# Mutating a helical minibinder against a Rieske domain

The target is a Rieske 2Fe-2S domain-containing protein from Actinomycetota, possibly just one domain of the full protein. Rieske domains typically use an iron-sulfur cluster to transfer electrons.

Target sequence: MSSESVRVNVEDVQREGRMELELGGRTVVVFAVDDRFVAYVDTCAHLGGPVCSQGSRHRFYTARVQQDGRVEPYFAPGGEVVIVCPWHGWEYDLNNGVSLADRTKSLKAATVTHDRDELVVSL

The site combines strands and loops. On the target, the strands present H58, Y61, P73, Y74, F75 and the acidic E91, while the loops contribute H46, R59, E80 and the stretch from P86 to H88. The binder is a 63-residue miniprotein that meets this surface with two helices.

Starting design: MTEEEYEKLIIEDLKRVIKDKEEAREEFSKKFDEDSEDKKGLAYLQRRIEFYKALLKALEASQ

Folding the sequences together gives this model.
Amino acid sequence: MSSESVRVNVEDVQREGRMELELGGRTVVVFAVDDRFVAYVDTCAHLGGPVCSQGSRHRFYTARVQQDGRVEPYFAPGGEVVIVCPWHGWEYDLNNGVSLADRTKSLKAATVTHDRDELVVSL
Amino acid sequence: MTEEEYEKLIIEDLKRVIKDKEEAREEFSKKFDEDSEDKKGLAYLQRRIEFYKALLKALEASQ
């Protein structure tokens, strides 16, 4: 039971940006983030909303405090790594699944490995 | 692409992010009951909107 996996074509995930999979009776979403792939169970850690399948994405923006005390925006490279739950707007960093709203909360990660032109996704 | 052109693209992306979050907040305020979890969710979304607006203001001031 713990060894179930699903395969998806790398090119399809890159073209679509994300793809929904069924794995062990759960919805798992695999994402393309630049040239990397990550996957998470489609369950917001707040109240269970469909954050991965229905969430919007945007770039990571933050602020830095300069030596003179000014606050300036800071932009991380890496594409649209923030995903936003459609229920209450909880933001997550796709790189590690951690909530920006509550850093003690995370999406449940799935394992993603390459096998030639496919990704192998397992819980 | 020049650094100035790149910064203009980032400003436009921030404007898109703010607009999308404002539309979501408006939509959710019409749908959700005013219980404590929905109220907290809307308040969080409002704080994030204000955060992104502050970033946008700082970027526009640096042009």

Every structure and outcome described here is a computational prediction, not a measurement. Each variant is compared with its parent, the best design up to that point. Mutations are always in the binder.

## I10→M

I10→M gives a better predicted binder and is carried forward. In the first helix, isoleucine packs against the target's R59, Y61 and F75. Methionine gives up R59, keeps Y61 and F75, and adds P73 and Y74. Its long, flexible side chain probably follows this ring-rich surface more closely. Elsewhere, the binder's Y6 gains a hydrogen bond to the target's F75 backbone, while the second helix loses packing against the target's T62 and A63.

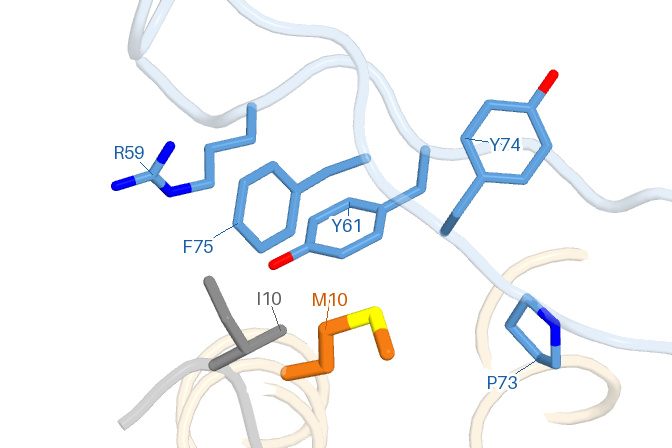
I10→M beside the target's R59, Y61, P73, Y74 and F75, with the old side chain in gray, the new one in orange and target residues in blue. The close-ups each come from a single predicted structure, whose polar contacts are dashed; a bond that most other predictions lack is treated as absent in the text.

## S62→K

S62→K is predicted to be neutral, so the parent stays. The serine, near the end of the second helix, has no persistent contact with the target. Lysine only brings a positive charge near the target's R70. That repulsion, and the small contact changes elsewhere, seem to matter little.

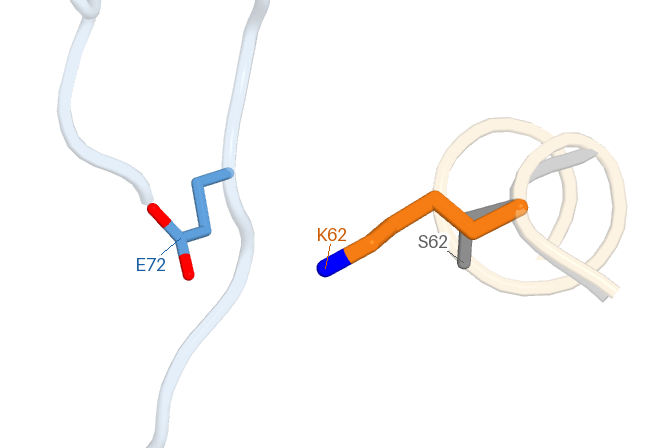
S62→K, shown with the target's E72.

## L14→F + F51→N + L55→M

With L14→F + F51→N + L55→M, computed binding drops sharply, and the variant is set aside. In the parent, L14 packs on the target's Y61, L55 lies against Y61 and P73, and F51 just grazes Y61 and T62. The variant cannot be placed reliably on the target, so there are no new contacts to read. Reshaping so much of the nonpolar surface around Y61 may spoil the fit, but no single mutation can be blamed.

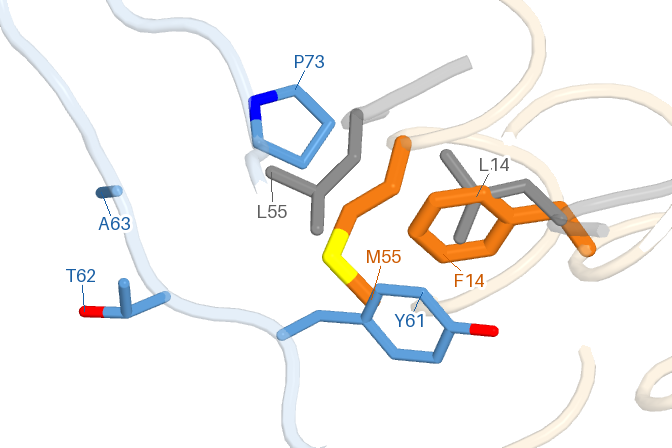
L55→M and L14→F with the target's Y61, T62, A63 and P73.

## K21→F

K21→F ranks far lower and is not kept. The lysine, in the first helix, forms a salt bridge with the target's E91 and both packs against and hydrogen-bonds to H58. Phenylalanine instead lies against the target's V84, G89 and E91, and the binder's F28 loses its packing on the target's W87. The likely problem is that a nonpolar ring now covers a carboxylate that used to have a positive partner there.

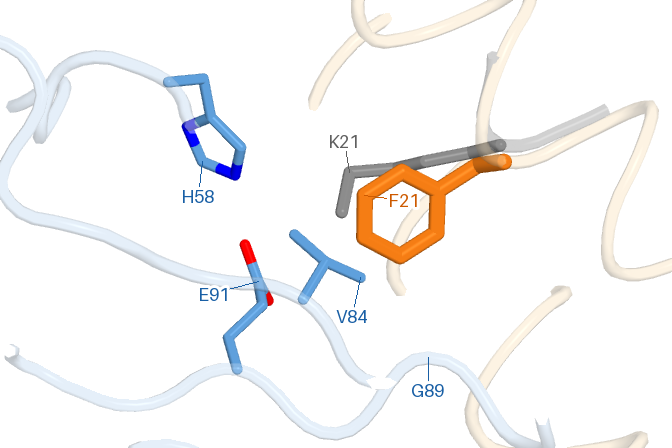
K21→F among the target's H58, V84, G89 and E91.

## V17→I + K40→F + G41→D

The modelled interaction gets stronger with V17→I + K40→F + G41→D, and this variant becomes the parent. In the first helix, V17 packs on the target's H58, and the larger isoleucine reaches Y61 as well. In the second, G41 only brushes the target's H46 and H88, whereas aspartate hydrogen-bonds to H46. Position 40 makes no lasting target contact as either residue.

The added packing and the new hydrogen bond are both plausible contributors, though they cannot be separated. The gain comes despite lost hydrogen bonds from the binder's K21 and D38 to the target's H58 and H88, respectively, and lost packing of binder F28 on target W87.

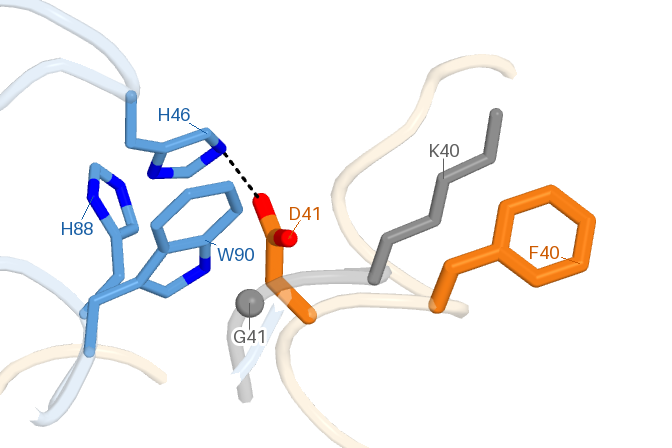
G41→D and K40→F with the target's H46, H88 and W90.

## D13→E

D13→E leaves computed binding about where it was, and aspartate is retained. In the first helix, D13 packs on and hydrogen-bonds to the target's Y61, close to the like-charged E80. Glutamate preserves all of this, and its extra reach adds packing on the target's H58 and a salt bridge with R59. Meanwhile, the binder's R16 loses its salt bridge to the target's E80, so the gains and losses may cancel.

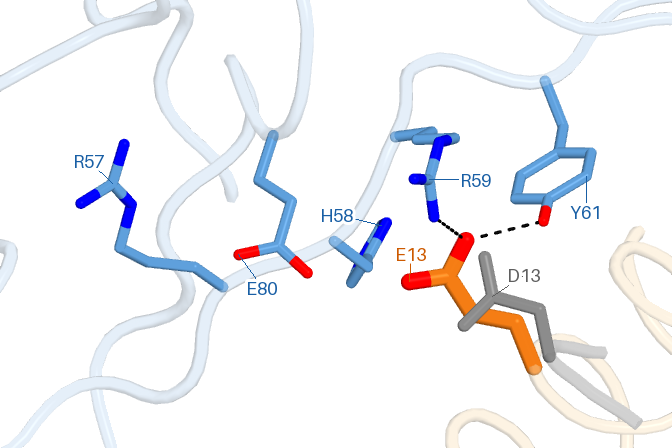
D13→E near the target's R57, H58, R59, Y61 and E80.

## D13→M

D13→M is a much poorer predicted binder and is dropped. Methionine removes the negative charge near the target's E80, but also the carboxylate that hydrogen-bonds to Y61, and the prediction no longer settles on a trustworthy complex. Since aspartate and glutamate both make that bond, it appears to be worth more than relief from the repulsion.

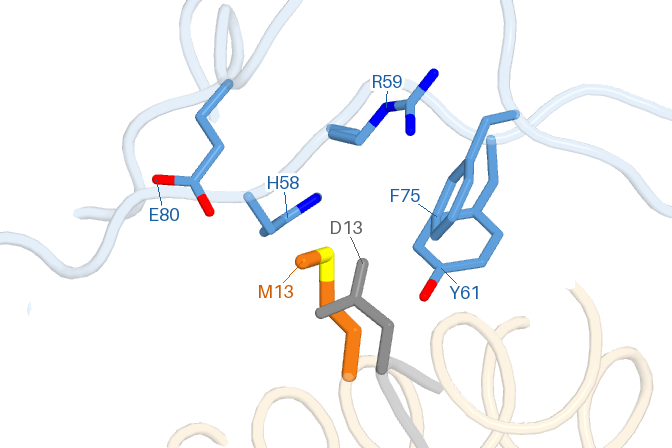
D13→M with the target's H58, R59, Y61, F75 and E80.

## Y6→R + M10→I + K21→S

Y6→R + M10→I + K21→S is predicted to be strongly deleterious, leaving the parent in place. Arginine keeps the packing that Y6 has on the target's F75 and adds a hydrogen bond to its backbone. Isoleucine at position 10 still touches the target's Y61, P73 and F75 but loses Y74. Serine at position 21 gives up the salt bridge to the target's E91 and makes no steady contact in its place. The binder's L55 and A58 also slip off the target's Y61 and P73, respectively. The changes at positions 10 and 21 are the likelier causes, given the earlier single mutations there, but this variant cannot divide the loss between them.

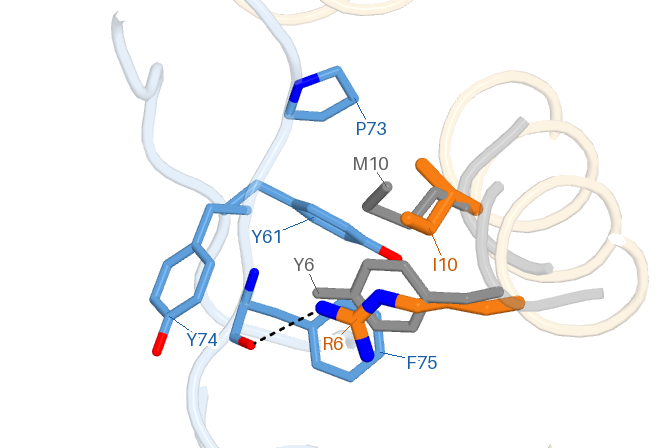
M10→I and Y6→R beside the target's Y61, P73, Y74 and F75.

## M10→L

Computed binding goes down steeply with M10→L, so methionine stays. Leucine keeps the target's Y61 and F75 but misses P73 and Y74, and the binder's A58 comes away from the target's V71 and P73. Leucine and isoleucine are both hydrophobic, yet neither reaches Y74. This suggests that methionine's length and unbranched shape are what suit the patch.

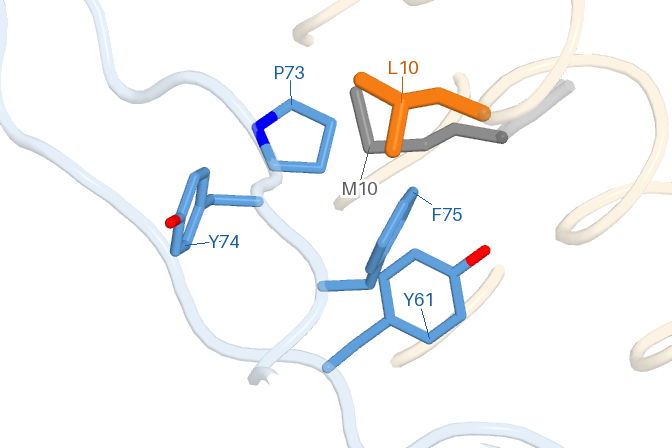
M10→L against the target's Y61, P73, Y74 and F75.

## L14→Y + F28→Q + Y52→F

The combination L14→Y + F28→Q + Y52→F ranks far below the parent and is discarded. Before mutation, L14 packs on the target's Y61, F28 packs on H88, and Y52 lies against H58 while hydrogen-bonding to E91. No dependable binding geometry emerges for the variant. Crowding at position 14, loss of the ring at 28 and loss of the hydroxyl at 52 could each contribute.

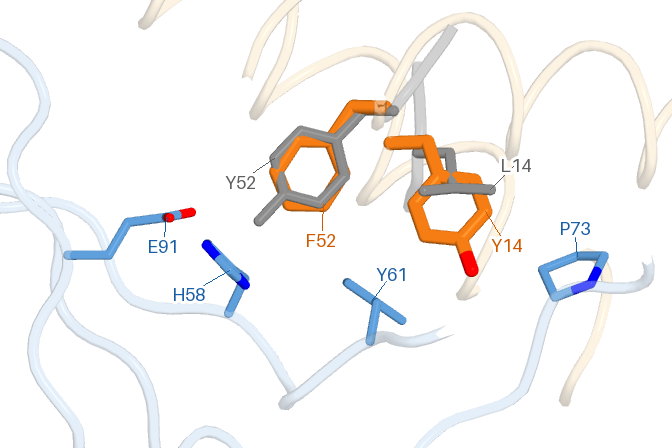
Y52→F and L14→Y with the target's H58, Y61, P73 and E91.

## L55→S

L55→S makes the modelled interaction much weaker and is not adopted. From the second helix, leucine spans the target's Y61 and P73, whereas serine touches only P73. The binder's M10 and A58 lose the target's P73 too, and its L9 loses F75. A small polar residue here seems to loosen the hydrophobic packing of both helices against the target.

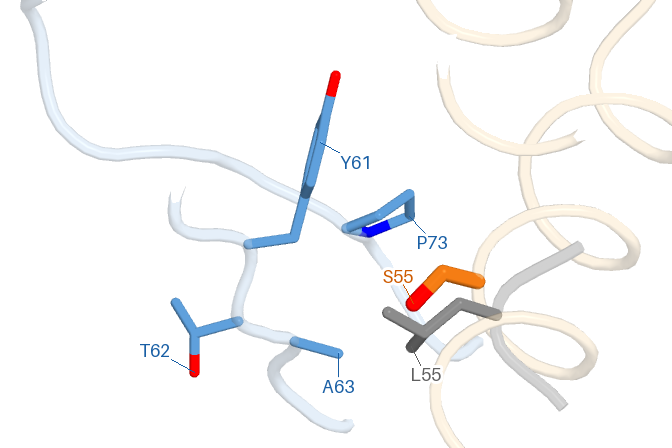
L55→S facing the target's Y61, T62, A63 and P73.

## L45→I

L45→I makes no appreciable difference to the ranking, and the parent is kept. This leucine, in the second helix, has only glancing contact with the target's H88 and G89. Isoleucine packs more definitely on H88, but that modest change between similar side chains apparently adds little.

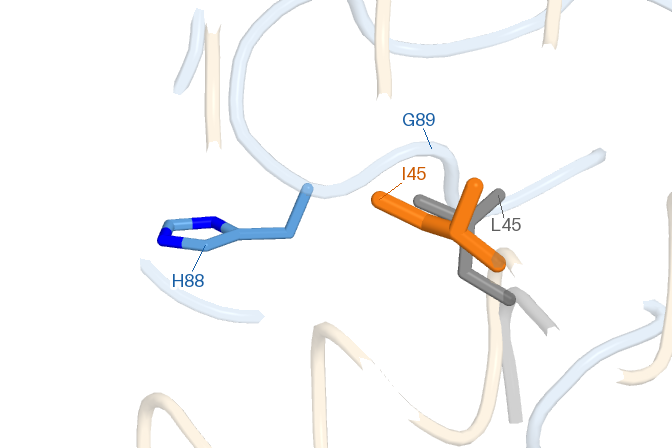
L45→I next to the target's H88 and G89.

## Y52→W

Y52→W is predicted to bind far more weakly, so tyrosine remains. Like tyrosine, tryptophan packs on the target's H58 and hydrogen-bonds to E91, and it also reaches Y61. The binder's D20, K21 and D41 gain contacts as well. Against that, its Y44 loses a hydrogen bond to the target's E91, and its L55 loses the target's Y61. The bulkier ring may displace these neighbors, although the contacts alone do not explain so large a drop.

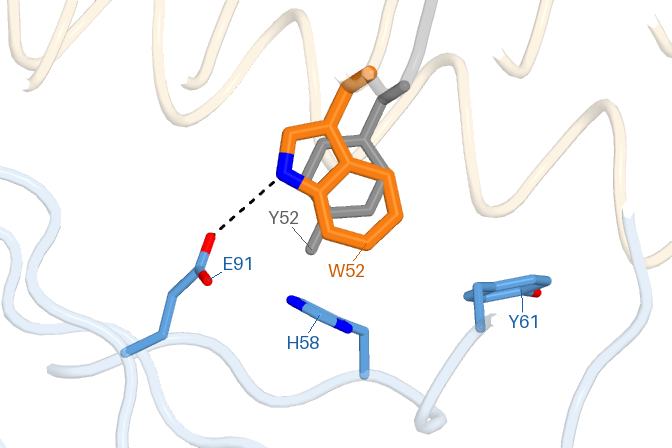
Y52→W with the target's H58, Y61 and E91.

## D13→L + K21→I + L55→N

For D13→L + K21→I + L55→N, computed binding falls a long way, and the parent stands. The variant has no reliable modelled position on the target. Chemically, it removes the carboxylate that bonds to the target's Y61, takes away the lysine paired with E91, and puts a polar amide where leucine packs on Y61 and P73. Each change resembles a single mutation that was costly, but their individual shares are unknown.

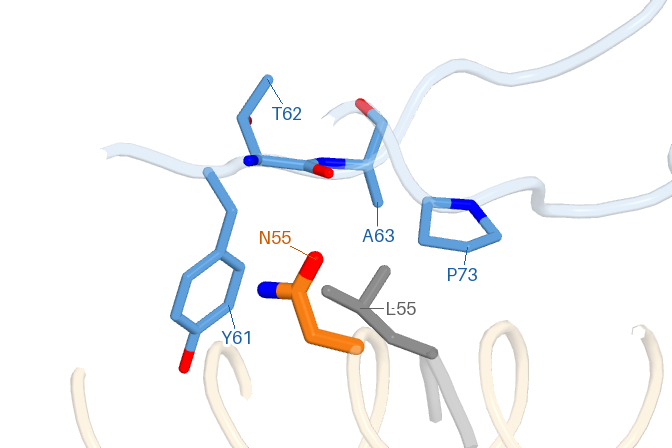
L55→N beside the target's Y61, T62, A63 and P73.

## L55→A

L55→A yields a far poorer predicted binder and is left behind. Alanine keeps the target's P73 but does not reach Y61, and the binder's A58 loses the target's V71. Alanine is nonpolar and favors helices, so serine's polarity is unlikely to be the whole explanation for the earlier result. Both small residues lose Y61, which points to a need for leucine's bulk.

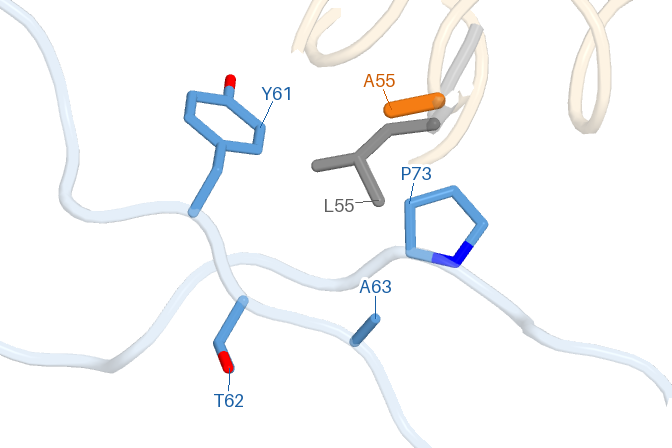
L55→A with the target's Y61, T62, A63 and P73.

## A24→I

A24→I is predicted to be beneficial and is carried forward. The alanine, in the first helix, makes no sustained contact with the target. Isoleucine packs against the target's P86, H88 and G89, and the binder's K21 regains its hydrogen bond to the target's H58. The larger side chain probably fills unused space beside this loop, with no existing contact given up.

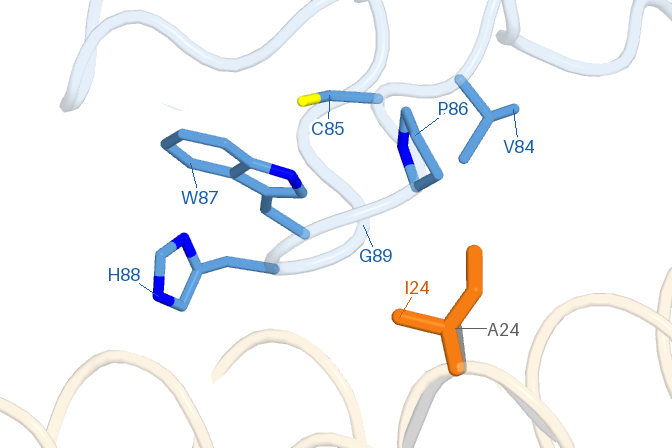
A24→I beside the target's V84, C85, P86, W87, H88 and G89.

## What the target wants from a binder

The best design overall carries I10→M + V17→I + A24→I + K40→F + G41→D. It ranks far higher than the starting design, and its interface is predicted with confidence.

Final design: MTEEEYEKLMIEDLKRIIKDKEEIREEFSKKFDEDSEDKFDLAYLQRRIEFYKALLKALEASQ

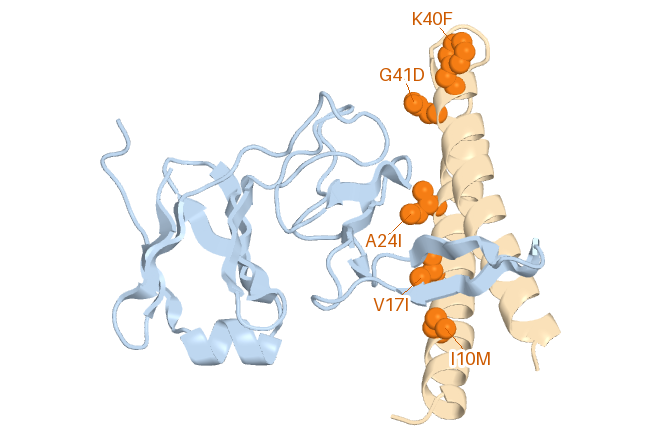
The whole final complex, with the target in pale blue, the binder in pale orange and the side chains that differ from the start as orange spheres.

The predictions favor close hydrophobic packing over the target's Y61, P73, Y74 and F75. The binder supplies this with a long, flexible methionine at position 10 and a full-sized leucine at 55, flanked by L14 and I17 on the target's Y61. An isoleucine at binder position 24 extends the packing to the target's loop at P86 and H88.

They also favor particular polar partners. Binder position 13 does best with a carboxylate, aspartate or glutamate, to hydrogen-bond to the target's Y61. The target's E91 is met by the binder's K21, Y44, R48 and Y52, with single mutations supporting lysine at 21 and tyrosine at 52. The binder's D41 bonds to the target's H46, but its value, like that of I17, is seen only in combination. Positions 45 and 62 tolerate the substitutions tried.

On these predictions, the things to avoid are a branched residue in place of M10, a small one in place of L55, nonpolar replacements for D13 or K21, and a bulkier ring at position 52, even when it adds contacts.